Client: Our target is an addiction module antidote protein from Gammaproteobacteria: MQSPEEVASYLNEALEDGDEALLLVALRRVAKNYPGGIRGLSNDLEMNRSSLNNALAPGGNPTIKTLRKIVDQLGYEIQLVPKQRNDHAEIT

The starting binder is a nanobody: QVQLVESGGGLVQAGDSLRLSCAASGLSIRLYTLGWFRQAPGREREFVASIRGGGITDYGTDSVKGRFAISRDNAKNTMYLQMNSLKPEDTAVYYCAARDFFGGPDDVQYWGQGTQVTVSS

The two are predicted to dock like this:
Amino acid sequence: MQSPEEVASYLNEALEDGDEALLLVALRRVAKNYPGGIRGLSNDLEMNRSSLNNALAPGGNPTIKTLRKIVDQLGYEIQLVPKQRNDHAEIT
Amino acid sequence: QVQLVESGGGLVQAGDSLRLSCAASGLSIRLYTLGWFRQAPGREREFVASIRGGGITDYGTDSVKGRFAISRDNAKNTMYLQMNSLKPEDTAVYYCAARDFFGGPDDVQYWGQGTQVTVSS
């Protein structure tokens, strides 16, 4: 039902304010809705199912490499966005 | 234990504004679709508005669209409904509701107790 754009917004908002635990909860919910659920995702990642479960568990701490692999398989990519800065008004 | 507590209802005159609040505890509103429903006496409960992860909003009918605005404050774990240009037909008990982001519209998991809004002509 949810579009890829809606899921991306959900994931991005879960990460706001640097709350990594909320991101992992949100990612696990997305993974449960992947075709075949967590098992299907682990198979497509060619990743041990227990390793995937641990990465997305409460208190999990996946490596950046692992996180990227999971996000890519779910159909998303990670991008850095510059923080907003005060760049108005040319006063010279 | 999840709790949703509405506030801000009352008696007002037609044309007035009210802001309803729904304070959540036991869940992080970022992970849920939150919504407002209302029920007038003798009528079925009616969807008013919802907001979900990513700040995406939906509104139920043309009569509320443009007059009501749903919003939230993630830091306070609180959702709001700003109701402007109130009409007597807006008189109802207003309920806060929460469902999982992936749940369907019939999958409300948590309901508040409701707050009465009465609009006199």

How does it sit on the target?

Consultant: It lies against a mostly helical surface. All structures and outcomes here are computed, with no experimental confirmation. Numbering runs sequentially along each chain and follows no antibody scheme.

In the binder's CDR1, R30 forms a salt bridge with target D17 and a hydrogen bond to the backbone of E16, while L31 nestles among target Y10, L22, V25, A26 and R29. In CDR2, R52 and I56 meet target E6. The G54 backbone and framework residues R72 and N74 engage target E13. In CDR3, D100 pairs with target R29, and F101 and F102 cover a patch that includes target V7, Y10 and V30.

Client: How would you tag the G53N/D106G candidate: better, worse or tie?

Consultant: Better, by prediction, so it becomes the incumbent. G53 only grazes target S9, Y10 and E13, whereas asparagine rests against them and hydrogen-bonds to E13. Binder R30 loses its bond to target E16, and L31 its backbone bond to target R29. Position 106 has no lasting target contact either way, so N53 is the likelier contributor, though the pair leaves that open.

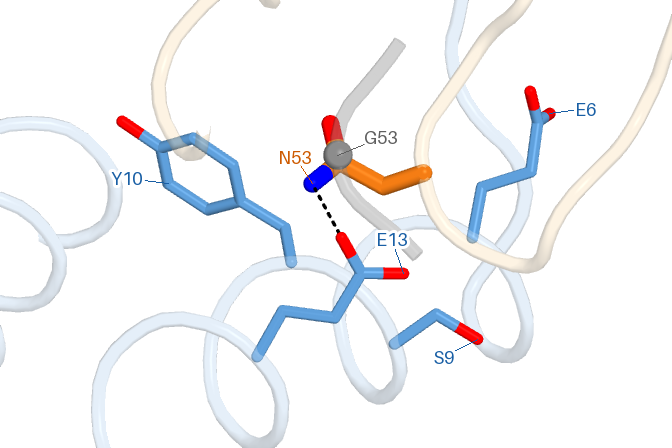
G53N, with the old residue in gray, the new in orange, and target E6, S9, Y10 and E13 in blue. Only one of the repeated predictions is pictured each time, with dashes for its possible hydrogen bonds; the text counts only contacts that most of the models share.

Client: We are deciding what to keep. Should we expect N53F to bind worse than the incumbent?

Consultant: Yes, it is predicted to be far worse, with no reliable pose. A phenyl ring cannot replace the amide's hydrogen bond to target E13, and it may be too bulky beside S9 and Y10.

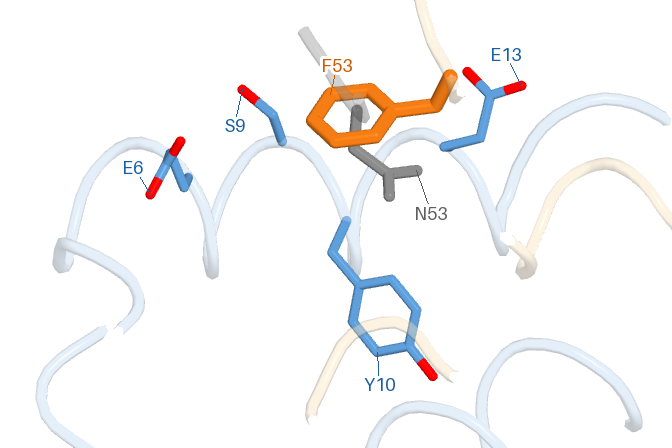
N53F beside target E6, S9, Y10 and E13.

Client: If R52I/I56K were built, would it be expected to beat the incumbent?

Consultant: Most likely, yes, according to the prediction, and both changes carry forward. R52 gives up a salt bridge with target E6, and I56 its packing there. The new I52 only brushes target Q2 and E6, and K56 only E6. Lysine keeps a positive charge near that acid, but the contacts don't explain the gain.

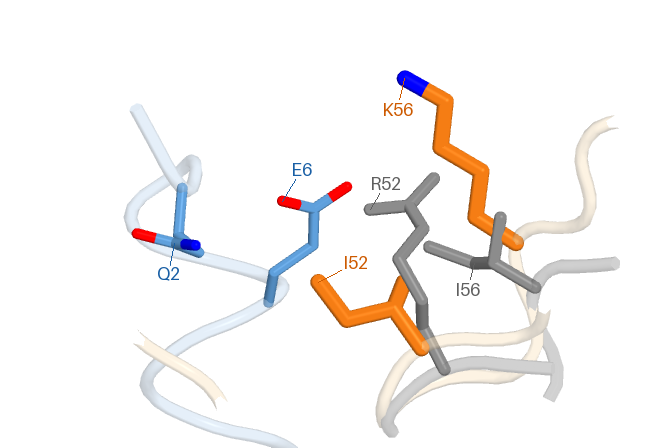
R52I/I56K with target Q2 and E6.

Client: Briefly: N53D/G103E and binding?

Consultant: The pair greatly impairs predicted binding, and the pose becomes uncertain. Aspartate puts a negative charge where N53 hydrogen-bonds to target E13, so repulsion is plausible. However, G103, which skims target Q2, also becomes an acid and may share the blame.

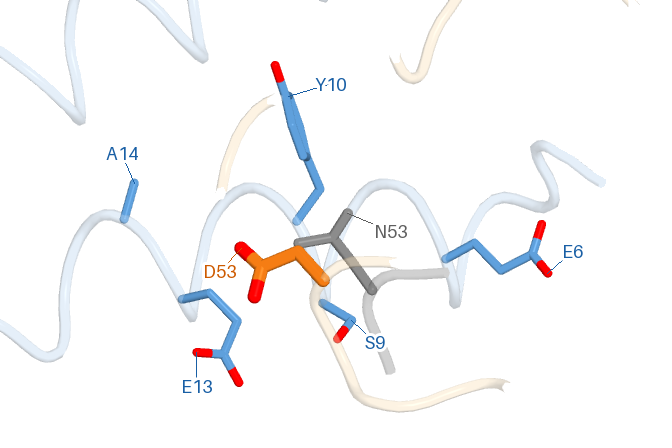
N53D among target E6, S9, Y10, E13 and A14.

Client: Is N53G/K56I deleterious to predicted binding?

Consultant: Yes, strongly. Binder I56 now leans on target E6 and S9, and I52 on E6, but glycine gives up N53's packing and its hydrogen bond to target E13. Binder R30 also loses a bond to the target's E13 backbone and a salt bridge with E16. The added packing apparently cannot compensate.

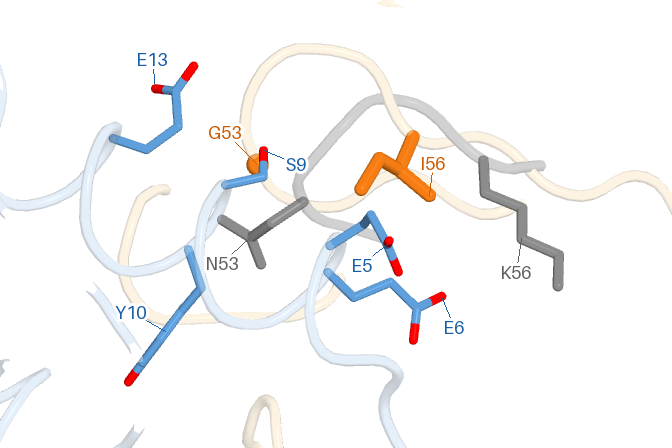
N53G/K56I with target E5, E6, S9, Y10 and E13.

Client: Better, worse or tie for F102Q?

Consultant: Worse, by a large predicted margin. F102 lies against target Y10, R29, V30 and N33, and with glutamine no dependable pose emerges. This patch probably needs a broad nonpolar face, which a flexible amide cannot offer.

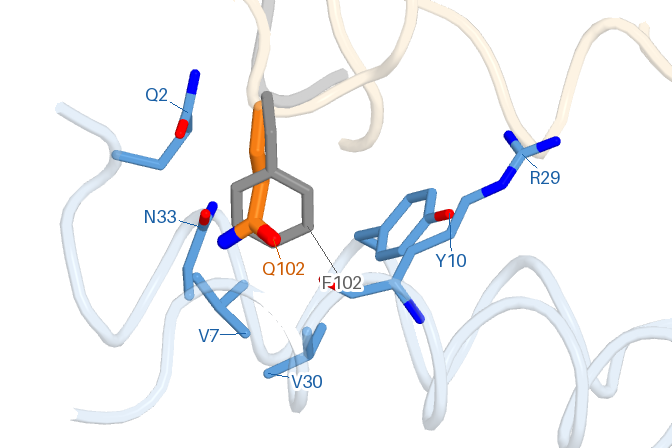
F102Q with target Q2, V7, Y10, R29, V30 and N33.

Client: Should we expect R30S/D100I to bind worse than the incumbent?

Consultant: Yes, far worse in the prediction, which cannot place the binder with confidence. R30 has salt bridges with target E16 and D17, and D100 has one with target R29. Neither replacement is charged, and either loss could be responsible.

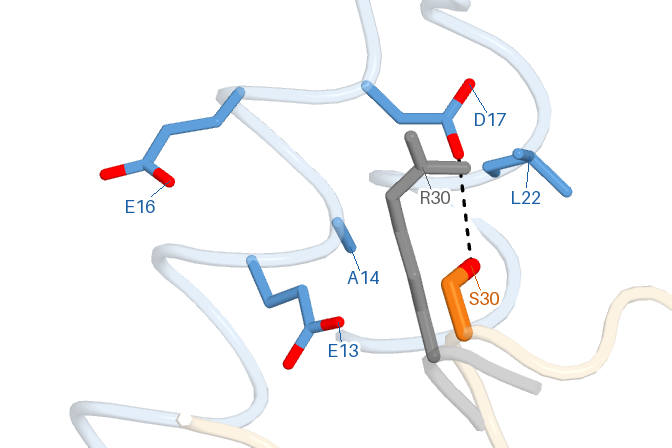
R30S near target E13, A14, E16, D17 and L22.

Client: Suppose G54N were built. Would it outdo the incumbent?

Consultant: Probably not; it is predicted to fall far short. The G54 backbone hydrogen-bonds to target E13. Asparagine loses that bond and hardly reaches target E6 and S9, while binder N53 slips off S9. Although binder R72 gains a salt bridge with E13, the loop seems to need glycine's small size or backbone freedom.

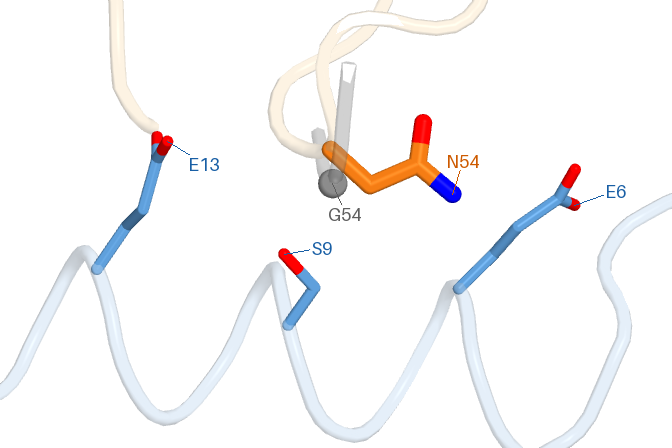
G54N beside target E6, S9 and E13.

Client: In short, what does G54D do to binding?

Consultant: It sharply impairs modelled binding. D54 rests on target S9, and its backbone bonds there instead of to E13. Binder N53 again loses S9, and R30 loses polar links to target E13 and E16. Nearby target acids may repel aspartate, but neutral asparagine also fares badly, suggesting that the trouble is adding a side chain.

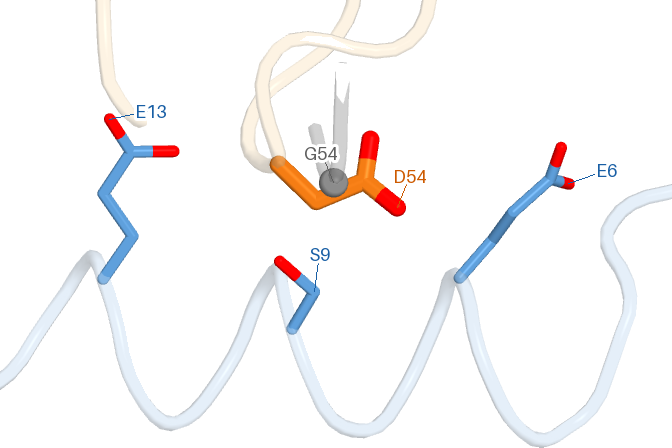
G54D beside target E6, S9 and E13.

Client: Is R30E/F102V deleterious?

Consultant: Yes, severely so by prediction, leaving no trustworthy pose. Glutamate would face target E16 and D17, the acids that arginine pairs with. Valine has much less surface than F102 to spread over target Y10, R29, V30 and N33. Both could hurt.

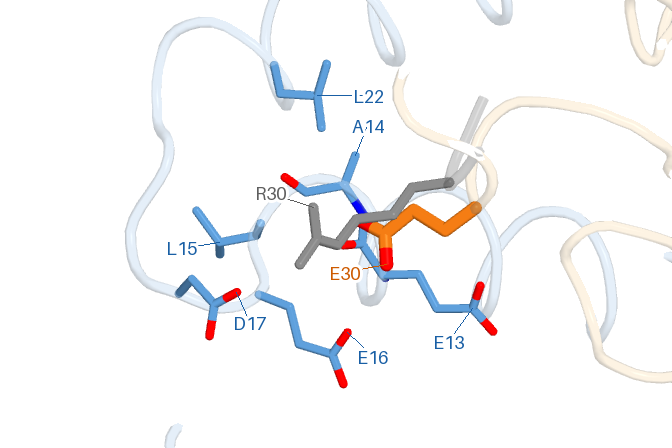
R30E laid onto the earlier design's pose, with target E13, A14, L15, E16, D17 and L22.

Client: Which tag does S28T/N53L get: better, worse or tie?

Consultant: Worse, with a large computed drop and an unresolved pose. In the incumbent, S28 touches target L22 and N53 bonds to target E13. Leucine is close to asparagine in size but cannot make that bond, which suggests polarity matters at 53. Threonine's extra methyl may also contribute.

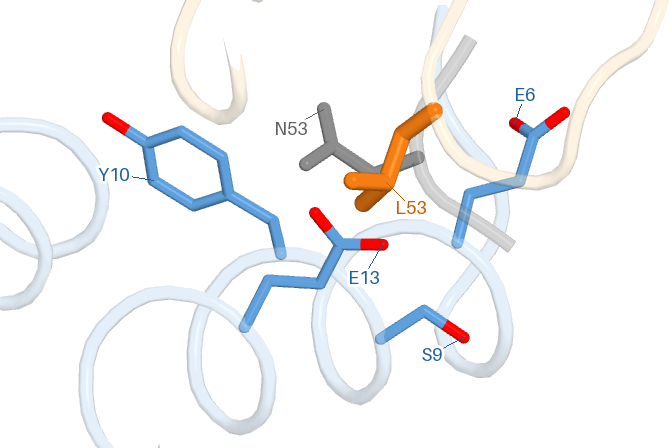
N53L with target E6, S9, Y10 and E13.

Client: Is R30I expected to bind worse than the incumbent?

Consultant: No, it is predicted to bind better, and it becomes the new incumbent. Arginine's salt bridges with target E16 and D17 go, as does its bond to the E13 backbone. Isoleucine keeps the packing against E13 and L22 and extends it to A14 and D17. Despite the surrounding acids, this spot seems to reward a compact hydrophobic group that covers A14 and L22. Exposed salt bridges often yield little because water competes for the charges.

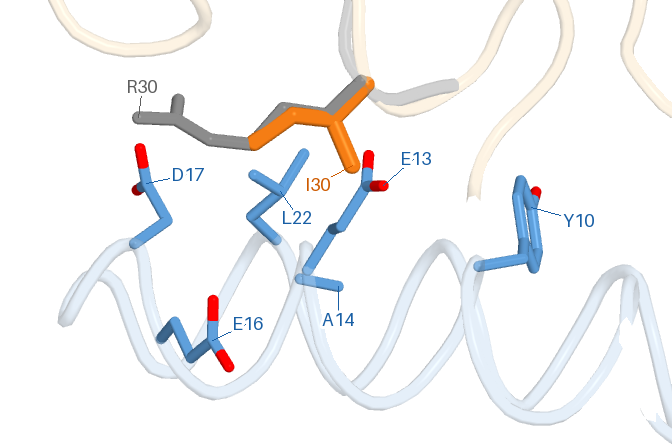
R30I among target Y10, E13, A14, E16, D17 and L22.

Client: Would S28Y/F102Y, if built, beat this incumbent?

Consultant: Probably not; the prediction puts it far behind. Position 28 touches target L22 either way. Y102 keeps target R29, V30 and N33 but trades V7 and Y10 for Q2. The added hydroxyl may displace the ring, though the bulk of Y28 could matter too.

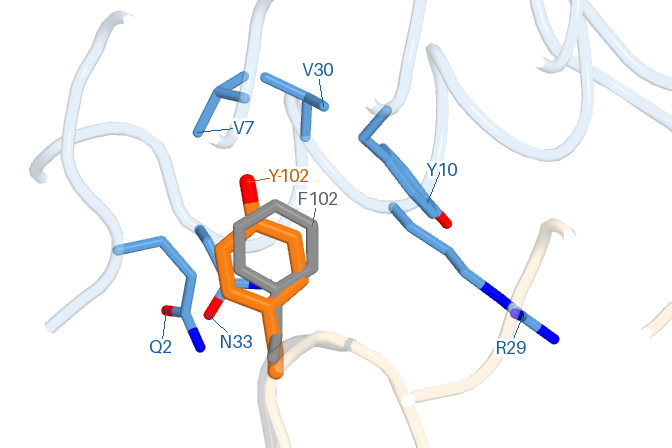
F102Y with target Q2, V7, Y10, R29, V30 and N33.

Client: Briefly, L31M/F101V?

Consultant: It badly impairs predicted binding, and no pose is convincing. L31 fits among target Y10, L22, V25, A26 and R29, while F101 covers target Q2, E6, V7 and Y10. Methionine is more flexible than leucine and valine much smaller than phenylalanine, so either could loosen the packing around Y10.

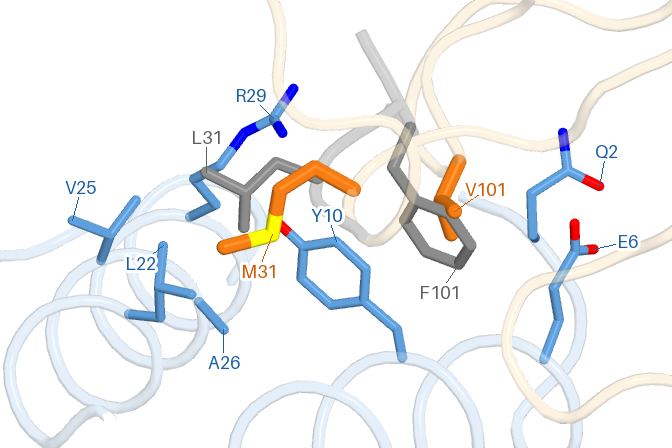
L31M/F101V with target Q2, E6, Y10, L22, V25, A26 and R29.

Client: Does Y32H/F102L harm binding?

Consultant: Yes, the expected harm is large. L102 keeps target R29 and V30 but loses V7, Y10 and N33. H32 drops a faint contact with target R29, and binder S28 leaves target L22. Reduced coverage at 102 is the more obvious suspect, but this pair doesn't isolate it.

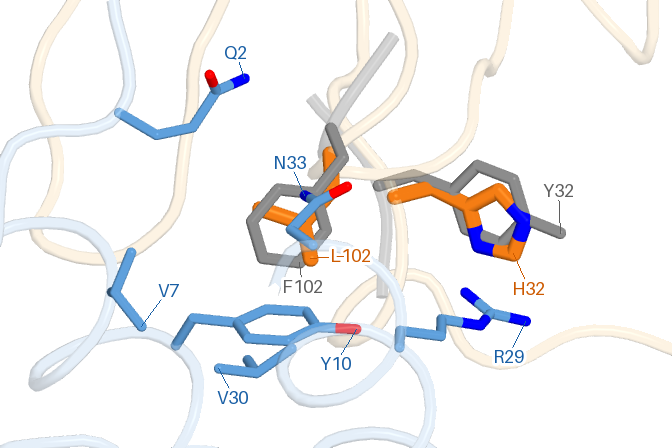
Y32H/F102L with target Q2, V7, Y10, R29, V30 and N33.

Client: Your tag for I30M/F102L: better, worse or tie?

Consultant: Much worse, as computed, with the placement in doubt. Leucine again removes the ring that spans target V7, Y10, R29, V30 and N33. Unbranched methionine may also fit target A14 and L22 less snugly than I30, but the two effects can't be separated.

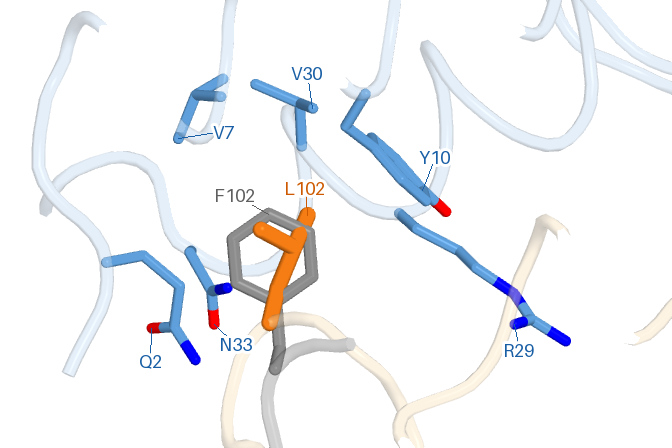
F102L with target Q2, V7, Y10, R29, V30 and N33.

Client: Should we expect N53G alone to bind worse than the incumbent?

Consultant: Yes, predicted binding is far worse. Glycine only grazes target E6, Y10 and E13, the side-chain bond to E13 disappears, and binder F102 loses Y10. New contacts, including binder R72 with E13, don't make up for it. This reversal isolates the value of N53.

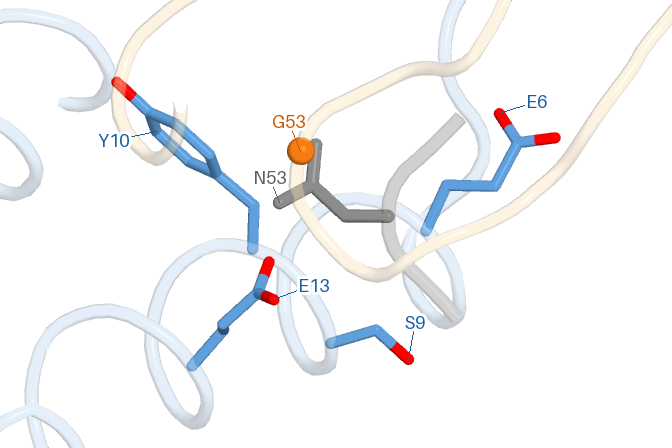
N53G beside target E6, S9, Y10 and E13.

Client: Assuming Y32H/R99E were built, would it come out ahead?

Consultant: Probably not; it is predicted to trail badly, without a settled pose. Y32 scarcely meets target R29 and R99 has no stable target contact, so direct contacts don't explain this. The charge reversal might disturb the shape of CDR3.

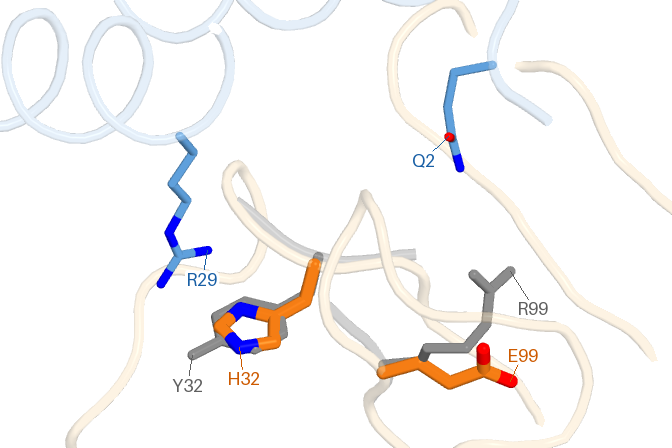
Y32H/R99E with target Q2 and R29.

Client: Which design is best overall?

Consultant: The one carrying R30I/R52I/G53N/I56K/D106G, predicted to bind far better than the start: QVQLVESGGGLVQAGDSLRLSCAASGLSIILYTLGWFRQAPGREREFVASIINGGKTDYGTDSVKGRFAISRDNAKNTMYLQMNSLKPEDTAVYYCAARDFFGGPGDVQYWGQGTQVTVSS

Its interface is modelled with confidence. In this complex, binder I52 rests against target E6, and K56 forms a salt bridge with the same residue.

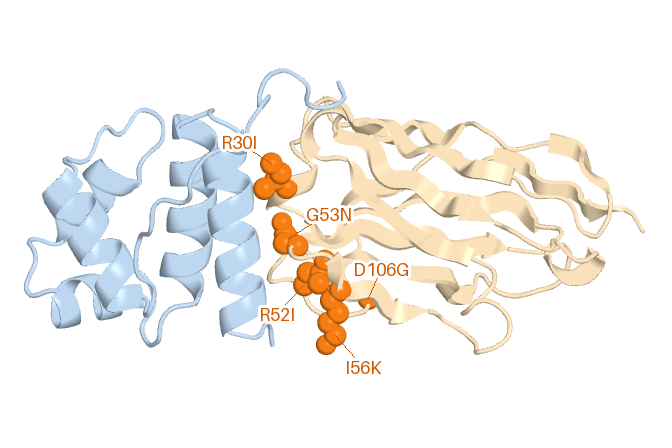
The final complex, with the target in pale blue, the binder in pale orange, and side chains that differ from the start as orange spheres.

Client: So what does this target want from a binder?

Consultant: The predictions favor hydrophobic cover around target Y10, edged with well-placed polar contacts. On the binder, that means isoleucine at 30 over target A14 and L22, and phenylalanine at 102 reaching from target V7 and Y10 to N33. Beside target E13, they favor a small neutral hydrogen-bonding side chain, asparagine, at 53, followed by glycine at 54. Single changes support each of these choices.

Binder L31 and F101 complete the packing, D100 pairs with target R29, and I52 and K56 meet target E6. These look worth keeping, though the evidence comes only from paired changes.

The predictions argue against glycine or phenylalanine at 53, asparagine or aspartate at 54, and glutamine at 102. Every other replacement at 102 also fares poorly, as does every other added acid, but always alongside a second change.